# Fitting a nanobody to an acidic face of an archaeal HxlR-type protein

How do you grip a surface crowded with carboxylates? This site on an archaeal HTH hxlR-type domain-containing protein mixes many acidic side chains with some basic ones and a few hydrophobic groups, and covering its charges means competing with water.

Target sequence: MAFNQQDGNEEICPVVSAIESVGTEARLLVLHYLFDGEKGFNELLRATKLSSKTLSLTLKFLESKSIVEREVVSTRPFKVMYRLTEKGYDLKPVFDELGRWGRKWGDSLL

Starting nanobody (VHH): DVQLVESGGGLVQPGGSLRLSCAASESYIKGKAMAWYRQGPGEQRELVAVILSKGNTYYADSVKGRFTISRDNAKNMVYLLMSNLRPEDTAVYYCNRLDRRPWGQGTQVTVSS

The predicted pose of the binder on its target:
């Protein structure tokens, strides 16, 4: 279509682009649990309840988009920490608004 | 080559105010998100406030409305203005880039009557 998708005119909507980048349950859960500080892999596994494979793939994707940063903080024992970049933290207002909406409508969404 | 230096801590009564300062080299702070953290006795370090390179700010729920993070890029400074201080704000306060190591020595804030 040469024009657009409905209201989008001739270019892709920035909201759609954001959804394509962070719009999976796994990605949103990882981001949510990183806003209060860096976490190790097992911490994220417990918090998100994702499978080890899904969490690993999710972190690799977020890293590839410069949303999450990985640092080896020890090699004996081996320990890795994950944290949000500035780009990642810039999503905080979006999560705050999701929380407000979820509190308002949460019972009717179950 | 330059260390982060936190300063401005002290003893203050409940309800009082303090302004913390963080000095760093231009190469460390320019274009980077900066944050204040705190660690109370026997507690884990917690994130208090974040300021992005473009000036957007975020706060822990426990300090919203009472603390203000700011930066002066010309002076390579980051500040934390703390108002309406409470005993639970007693901690060593640290400034750094988001969760980066190593940490500075911090500055002690004690809120007590």
């Amino acid at each position: 279509m040469a024009f657009n998708q409905q209201d989008g005119n001739e270019e892709i909507c920035p909201v759609v682009s954001a959804i394509e980048s962070v719009g999976t349950e796994a990605r949103l859960l990882v981001l949510h649990y990183l806003f209060d500080g860096e976490k190790g892999f097992n911490e994220l596994l417990r918090a998100t309840k994702l499978s080890s494979k899904t969490l690993s793939l999710t972190l690799k994707f977020l890293e590839s988009k410069s949303i999450v940063e990985r640092e080896v903080v020890s090699t004996r024992p081996f320990k890795v920490m994950y944290r949000l970049t500035e780009k990642g933290y810039d999503l905080k207002p979006v999560f705050d608004e999701l929380g407000r909406w979820g509190r308002k409508w949460g019972d009717s969404l179950l | 080559d330059v260390q982060l230096v936190e300063s401005g801590g002290g003893l203050v009564q409940p309800g009082g105010s303090l302004r913390l300062s963080c000095a760093a080299s231009e190469s460390y702070i320019k274009g980077k998100a900066m944050a204040w953290y705190r660690q109370g006795p026997g507690e884990q370090r917690e994130l208090v406030a974040v300021i992005l390179s473009k000036g957007n700010t975020y706060y822990a729920d426990s300090v919203k409305g009472r603390f203000t993070i700011s930066r002066d890029n010309a002076k390579n400074m980051v500040y934390l203005l703390m108002s309406n201080l409470r005993p639970e704000d007693t901690a060593v306060y640290y400034c750094n880039r988001l969760d980066r190591r190593p940490w500075g020595q911090g500055t002690q804030v004690t809120v007590s009557s």

All structures and changes in binding described here come from computation, not measurement. Numbering runs sequentially along each chain rather than following an antibody scheme.

## Trial 1: R101E

Binder Arg101, in CDR3, forms a salt bridge with target Glu38 and lies near target Arg83. Reversing its charge is expected to reduce affinity, so the starting design remains the current lead. The variant cannot be placed reliably, plausibly because attraction to Glu38 becomes repulsion.

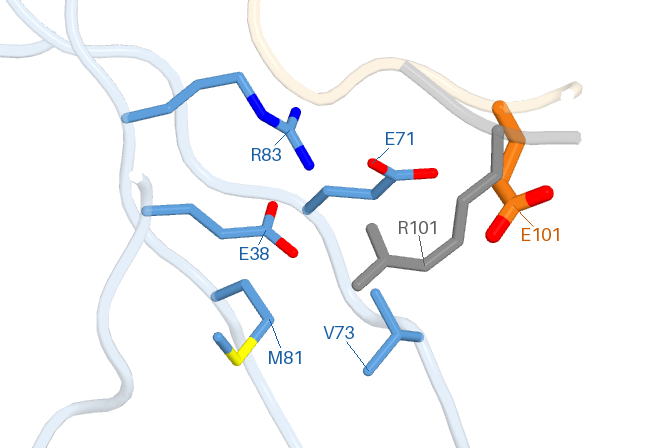
R101E, with the old side chain gray, the new one orange, and target residues including Glu38 and Arg83 blue. Only one of the repeated predictions is pictured each time, with dashes for its possible hydrogen bonds; the text goes by what most predictions agree on, which may be fewer bonds.

## Trial 2: Y58V and D99G

In CDR2, Tyr58 hydrogen-bonds to target Asp90 and rests against Lys92 and Pro93. In CDR3, Asp99 contacts target Gly37, Glu38 and Arg83, hydrogen-bonding to the latter two, but its charge sits near that of Glu38.

The predicted effect is strongly positive, and both substitutions are kept. Val58 touches target Lys92, Gly99 only grazes the surface, and framework Asp61 gains a salt bridge to Lys92. Relief of acid-acid repulsion may contribute, though the pair shares the credit.

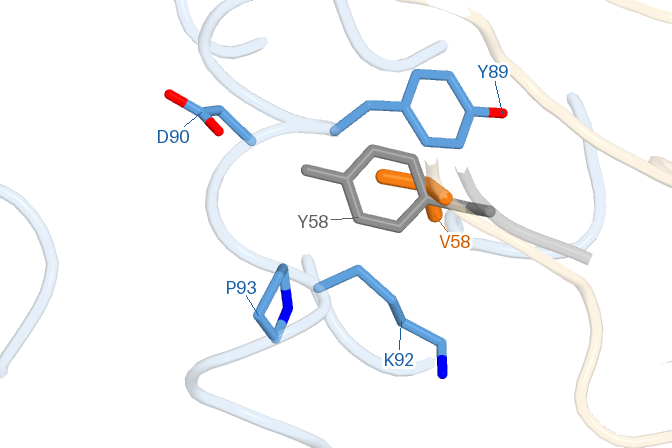
Y58V beside target Tyr89, Asp90, Lys92 and Pro93.

## Trial 3: N56Q and L98G

CDR2 Asn56 just brushes target Asp90. CDR3 Leu98 lies against target Thr85, Glu86 and Tyr89, with a backbone hydrogen bond to Arg83.

This is a better predicted binder and becomes the current lead. Gln56 stays peripheral, but the nanobody shifts. The Gly98 backbone and framework Tyr37 now hydrogen-bond to target Tyr89, and framework Leu47 reaches target Phe35. Removing the leucine probably permits this new seating.

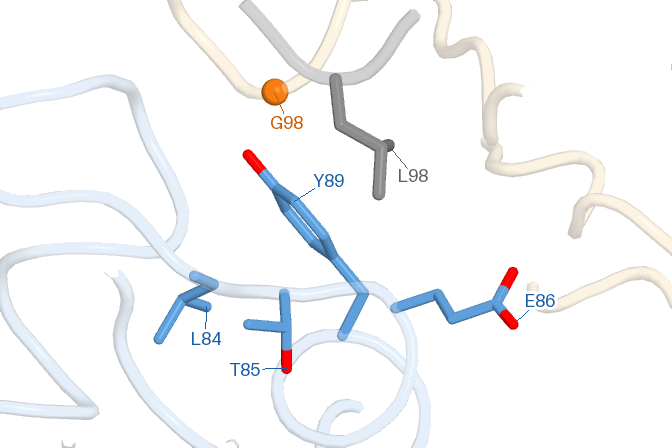
L98G with target Thr85, Glu86 and Tyr89.

## Trial 4: Q56R and G99S

Binder Gln56 hardly reaches target Asp90, while Gly99 now shares a backbone-to-backbone hydrogen bond with target Glu38. The substitutions are expected to reduce affinity sharply and are dropped. No dependable complex emerges; perhaps even serine crowds the closely paired backbones.

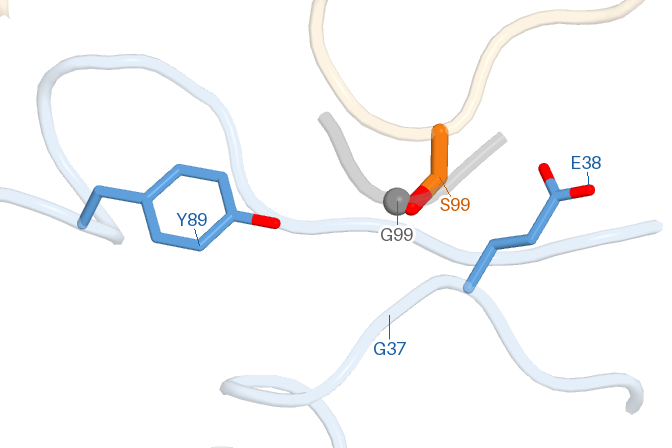
G99S near target Gly37, Glu38 and Tyr89.

## Trial 5: Y59F and G98V

CDR2 Tyr59 skims target Lys92 and Asp96, and the Gly98 backbone bonds to target Tyr89. The variant is a far poorer predicted binder, leaving the current lead unchanged. Its placement is uncertain, but branched valine may obstruct the approach to Tyr89.

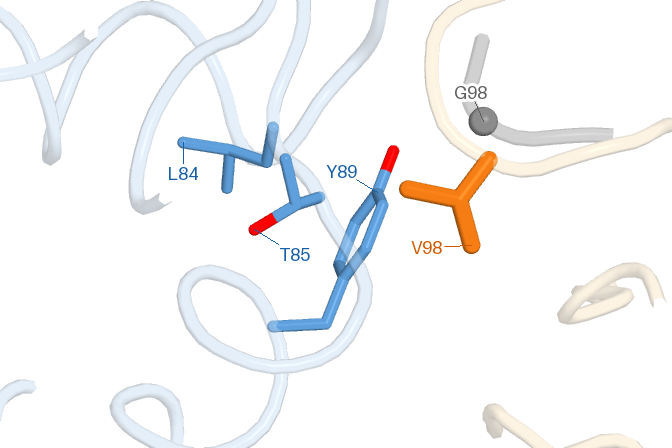
G98V overlaid on the earlier pose, with target Leu84, Thr85 and Tyr89.

## Trial 6: V50K and G99L

CDR2 Val50 sits against target Tyr89, and Gly99 pairs with the target Glu38 backbone. The predicted effect is strongly negative, so neither substitution stays. There is no trustworthy structure to inspect, but burying a charge and crowding the loop are both plausible costs.

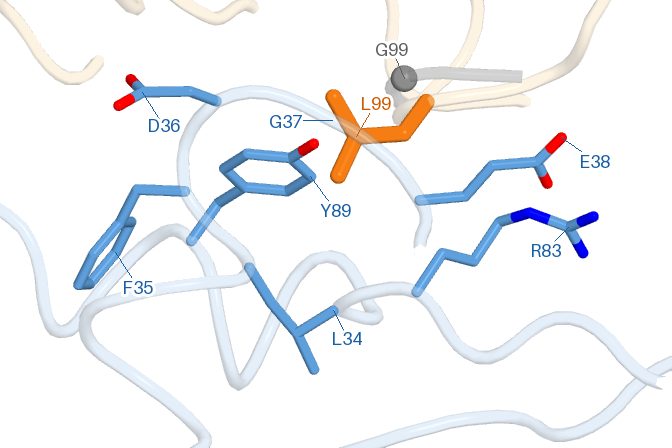
G99L overlaid on the earlier pose, near target Phe35, Glu38 and Tyr89.

## Trial 7: G98L

This restores leucine where binder Gly98 bonds to target Tyr89. The reversal is expected to reduce affinity, and glycine stays.

Leucine regains its contacts with target Thr85, Glu86 and Tyr89, but the pose moves. Binder Tyr37 loses its contact with target Asp36 and its bond to Tyr89, and binder Leu47 leaves target Phe35. Because Gln56 is retained, this isolates the benefit of glycine: local packing apparently matters less than how the framework sits.

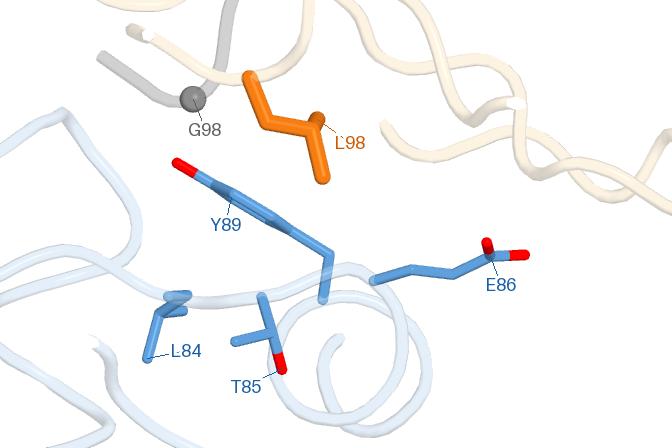
G98L against target Thr85, Glu86 and Tyr89.

## Trial 8: R100V and R101N

CDR3 Arg100 forms a salt bridge with target Glu69 and leans on Arg83. Binder Arg101 hydrogen-bonds to target Glu38, touches Met81 and pairs with Glu43.

The variant is expected to be a much weaker binder and is set aside. Val100 contacts target Glu38 and Arg83, and Asn101 still bonds to Glu38, but both salt bridges vanish, which likely explains the loss.

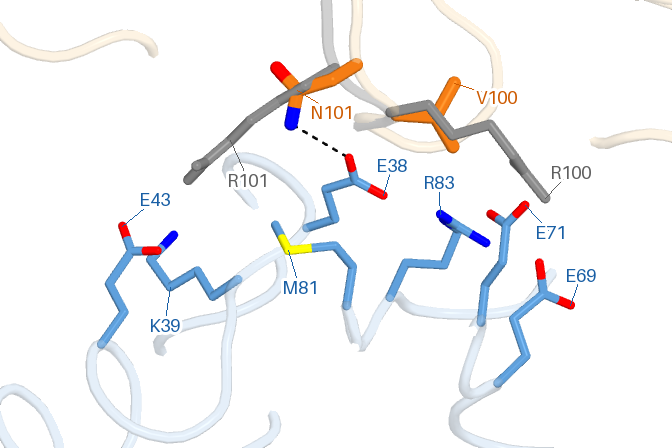
R100V and R101N among target Glu38, Glu43, Glu69 and Arg83.

## Trial 9: Y59N and G98Y

Binder Tyr59 lightly touches target Lys92 and Asp96, while Gly98 bonds to target Tyr89. Predicted affinity falls steeply, and the current lead stands. No clear binding mode appears. Trouble with bulk at 98 would match the valine and leucine results, though Y59N may contribute.

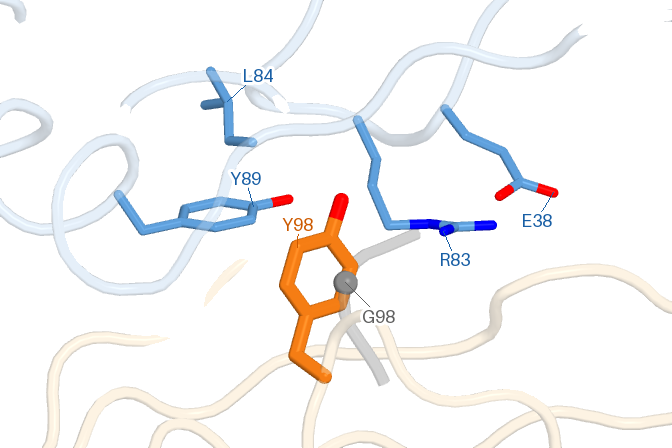
G98Y overlaid on the earlier pose, with target Glu38, Arg83 and Tyr89.

## Trial 10: V58E and G99T

Binder Val58 covers target Lys92 and Pro93, and Gly99 holds the target Glu38 backbone. The pair has a large negative predicted effect and is discarded. The complex is unresolved, so an extra acid near an acidic helix and crowding at 99 both remain suspects.

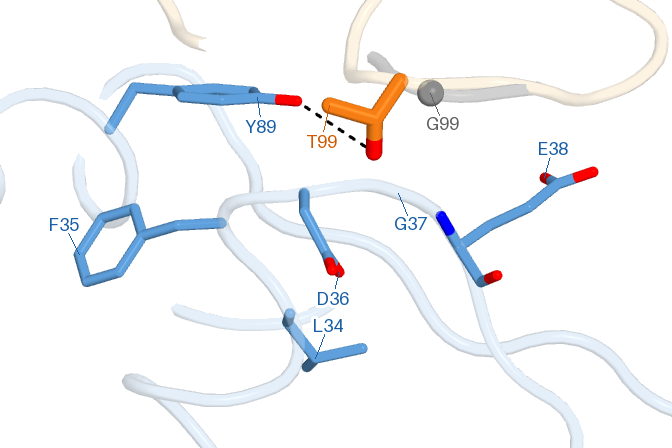
G99T beside target Asp36, Gly37, Glu38 and Tyr89.

## Trial 11: V58G and R100Q

Binder Val58 rests on target Lys92 and Pro93, while binder Arg100 pairs with target Glu69. The result is a poorer predicted binder and is not kept. Gly58 makes only glancing contact, and Gln100 touches target Arg83 without the Glu69 salt bridge. Either loss could account for the decline.

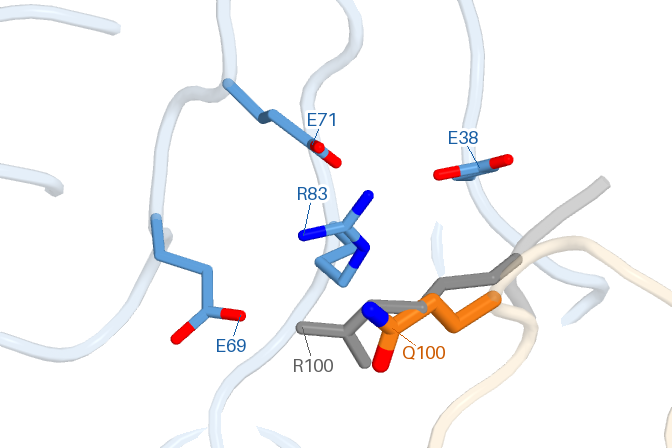
R100Q with target Glu38, Glu69, Glu71 and Arg83.

## Trial 12: S53N and G99S

CDR2 Ser53 hydrogen-bonds to target Glu86 through both backbone and side chain, and Gly99 bonds to target Glu38. These substitutions are expected to reduce affinity greatly, and neither is retained. The model finds no convincing arrangement, as in the earlier trial containing G99S.

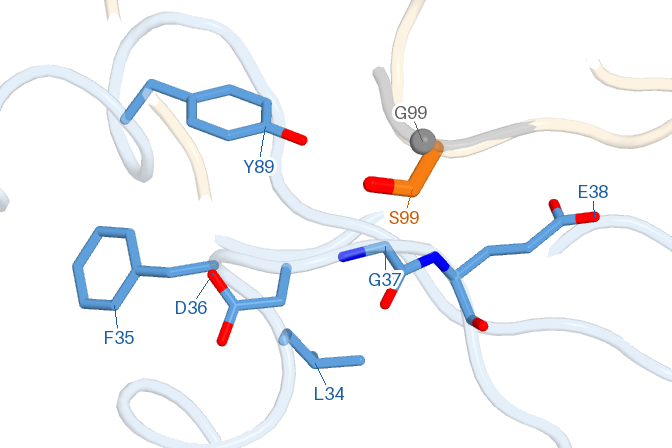
G99S overlaid on the earlier pose, near target Gly37, Glu38 and Tyr89.

## Trial 13: S53D

Here binder Ser53, with its two hydrogen bonds to target Glu86, changes alone. The predicted effect is negative, so serine stays. Aspartate keeps only the backbone bond, probably paying for the exchange of a hydroxyl donor for a carboxylate beside another acid.

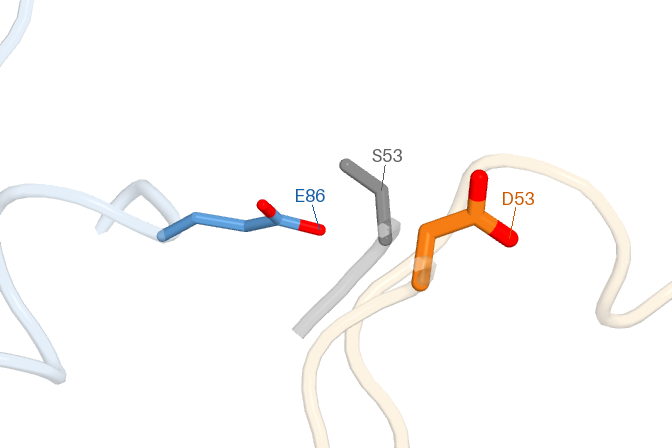
S53D next to target Glu86.

## Trial 14: R100K and R101W

Binder Arg100 and Arg101 form salt bridges with target Glu69 and Glu43, respectively. Replacing them gives a far poorer predicted binder, and both arginines remain. No reliable pose results. Lysine preserves one charge, but perhaps cannot mimic arginine's geometry or offset a bulky, neutral neighbor.

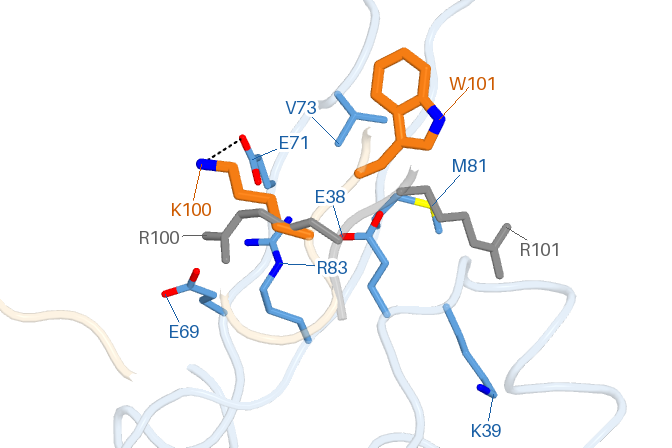
R100K and R101W near target Glu38, Glu69, Met81 and Arg83.

## Trial 15: L52K

CDR2 Leu52 lies against target Glu86. Lysine is expected to enhance affinity, and this variant becomes the current lead. Lys52 keeps that contact and adds a salt bridge to target Asp90, while CDR1 Ala33 regains contact with Glu86. Its methylene chain likely stands in for leucine while its amine reaches the acid one helical turn along.

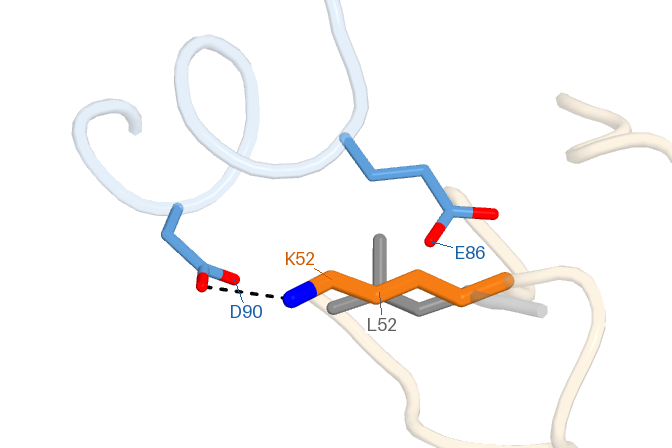
L52K with target Glu86 and Asp90.

## Trial 16: K52L and G99S

Binder Lys52 spans target Glu86 and Asp90, and Gly99 bonds to the target Glu38 backbone. The variant is expected to be a much weaker binder and is rejected. It has no well-defined pose, yet differs from the trial 3 design only by G99S, which suggests that serine alone disrupts the fit.

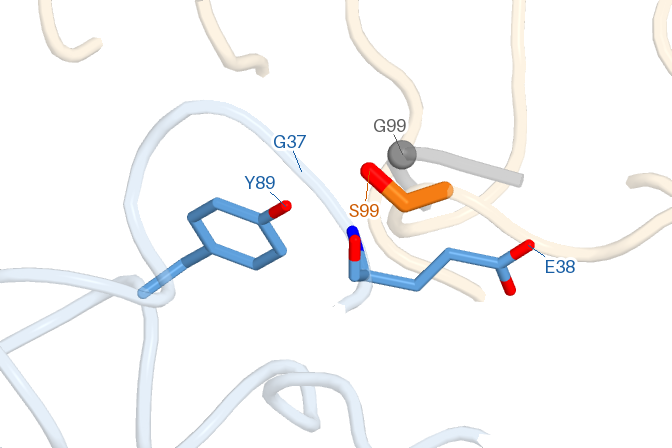
G99S with target Gly37, Glu38 and Tyr89.

## What this target wants from a binder

The best design comes from trial 15. It carries L52K, N56Q, Y58V, L98G and D99G, has a confidently modelled interface, and is a far better predicted binder than the start.

Final sequence: DVQLVESGGGLVQPGGSLRLSCAASESYIKGKAMAWYRQGPGEQRELVAVIKSKGQTVYADSVKGRFTISRDNAKNMVYLLMSNLRPEDTAVYYCNRGGRRPWGQGTQVTVSS

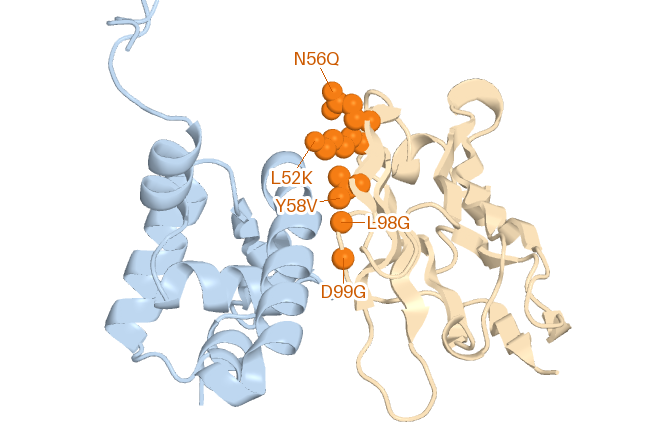
The final complex, with the target pale blue, the binder pale orange, and side chains that differ from the start as orange spheres.

The predictions favor glycine at binder positions 98 and 99, where the backbone bonds to target Tyr89 and Glu38. Binder Tyr37 and the hydrophobic Leu47, Val50 and Val58 gather around that same tyrosine, though their individual contributions are untested.

Around this core, the predictions favor positive charges and hydrogen-bond donors facing the target's acids: binder Lys52 for Asp90, Ser53 for Glu86, Arg100 for Glu69, and Arg101 for Glu38 and Glu43. The evidence for binder Arg100 comes only from paired substitutions. The changes to avoid, on these predictions, are side chains at 98 or 99, acids at 53 or 101, and loss of the CDR3 arginine pair.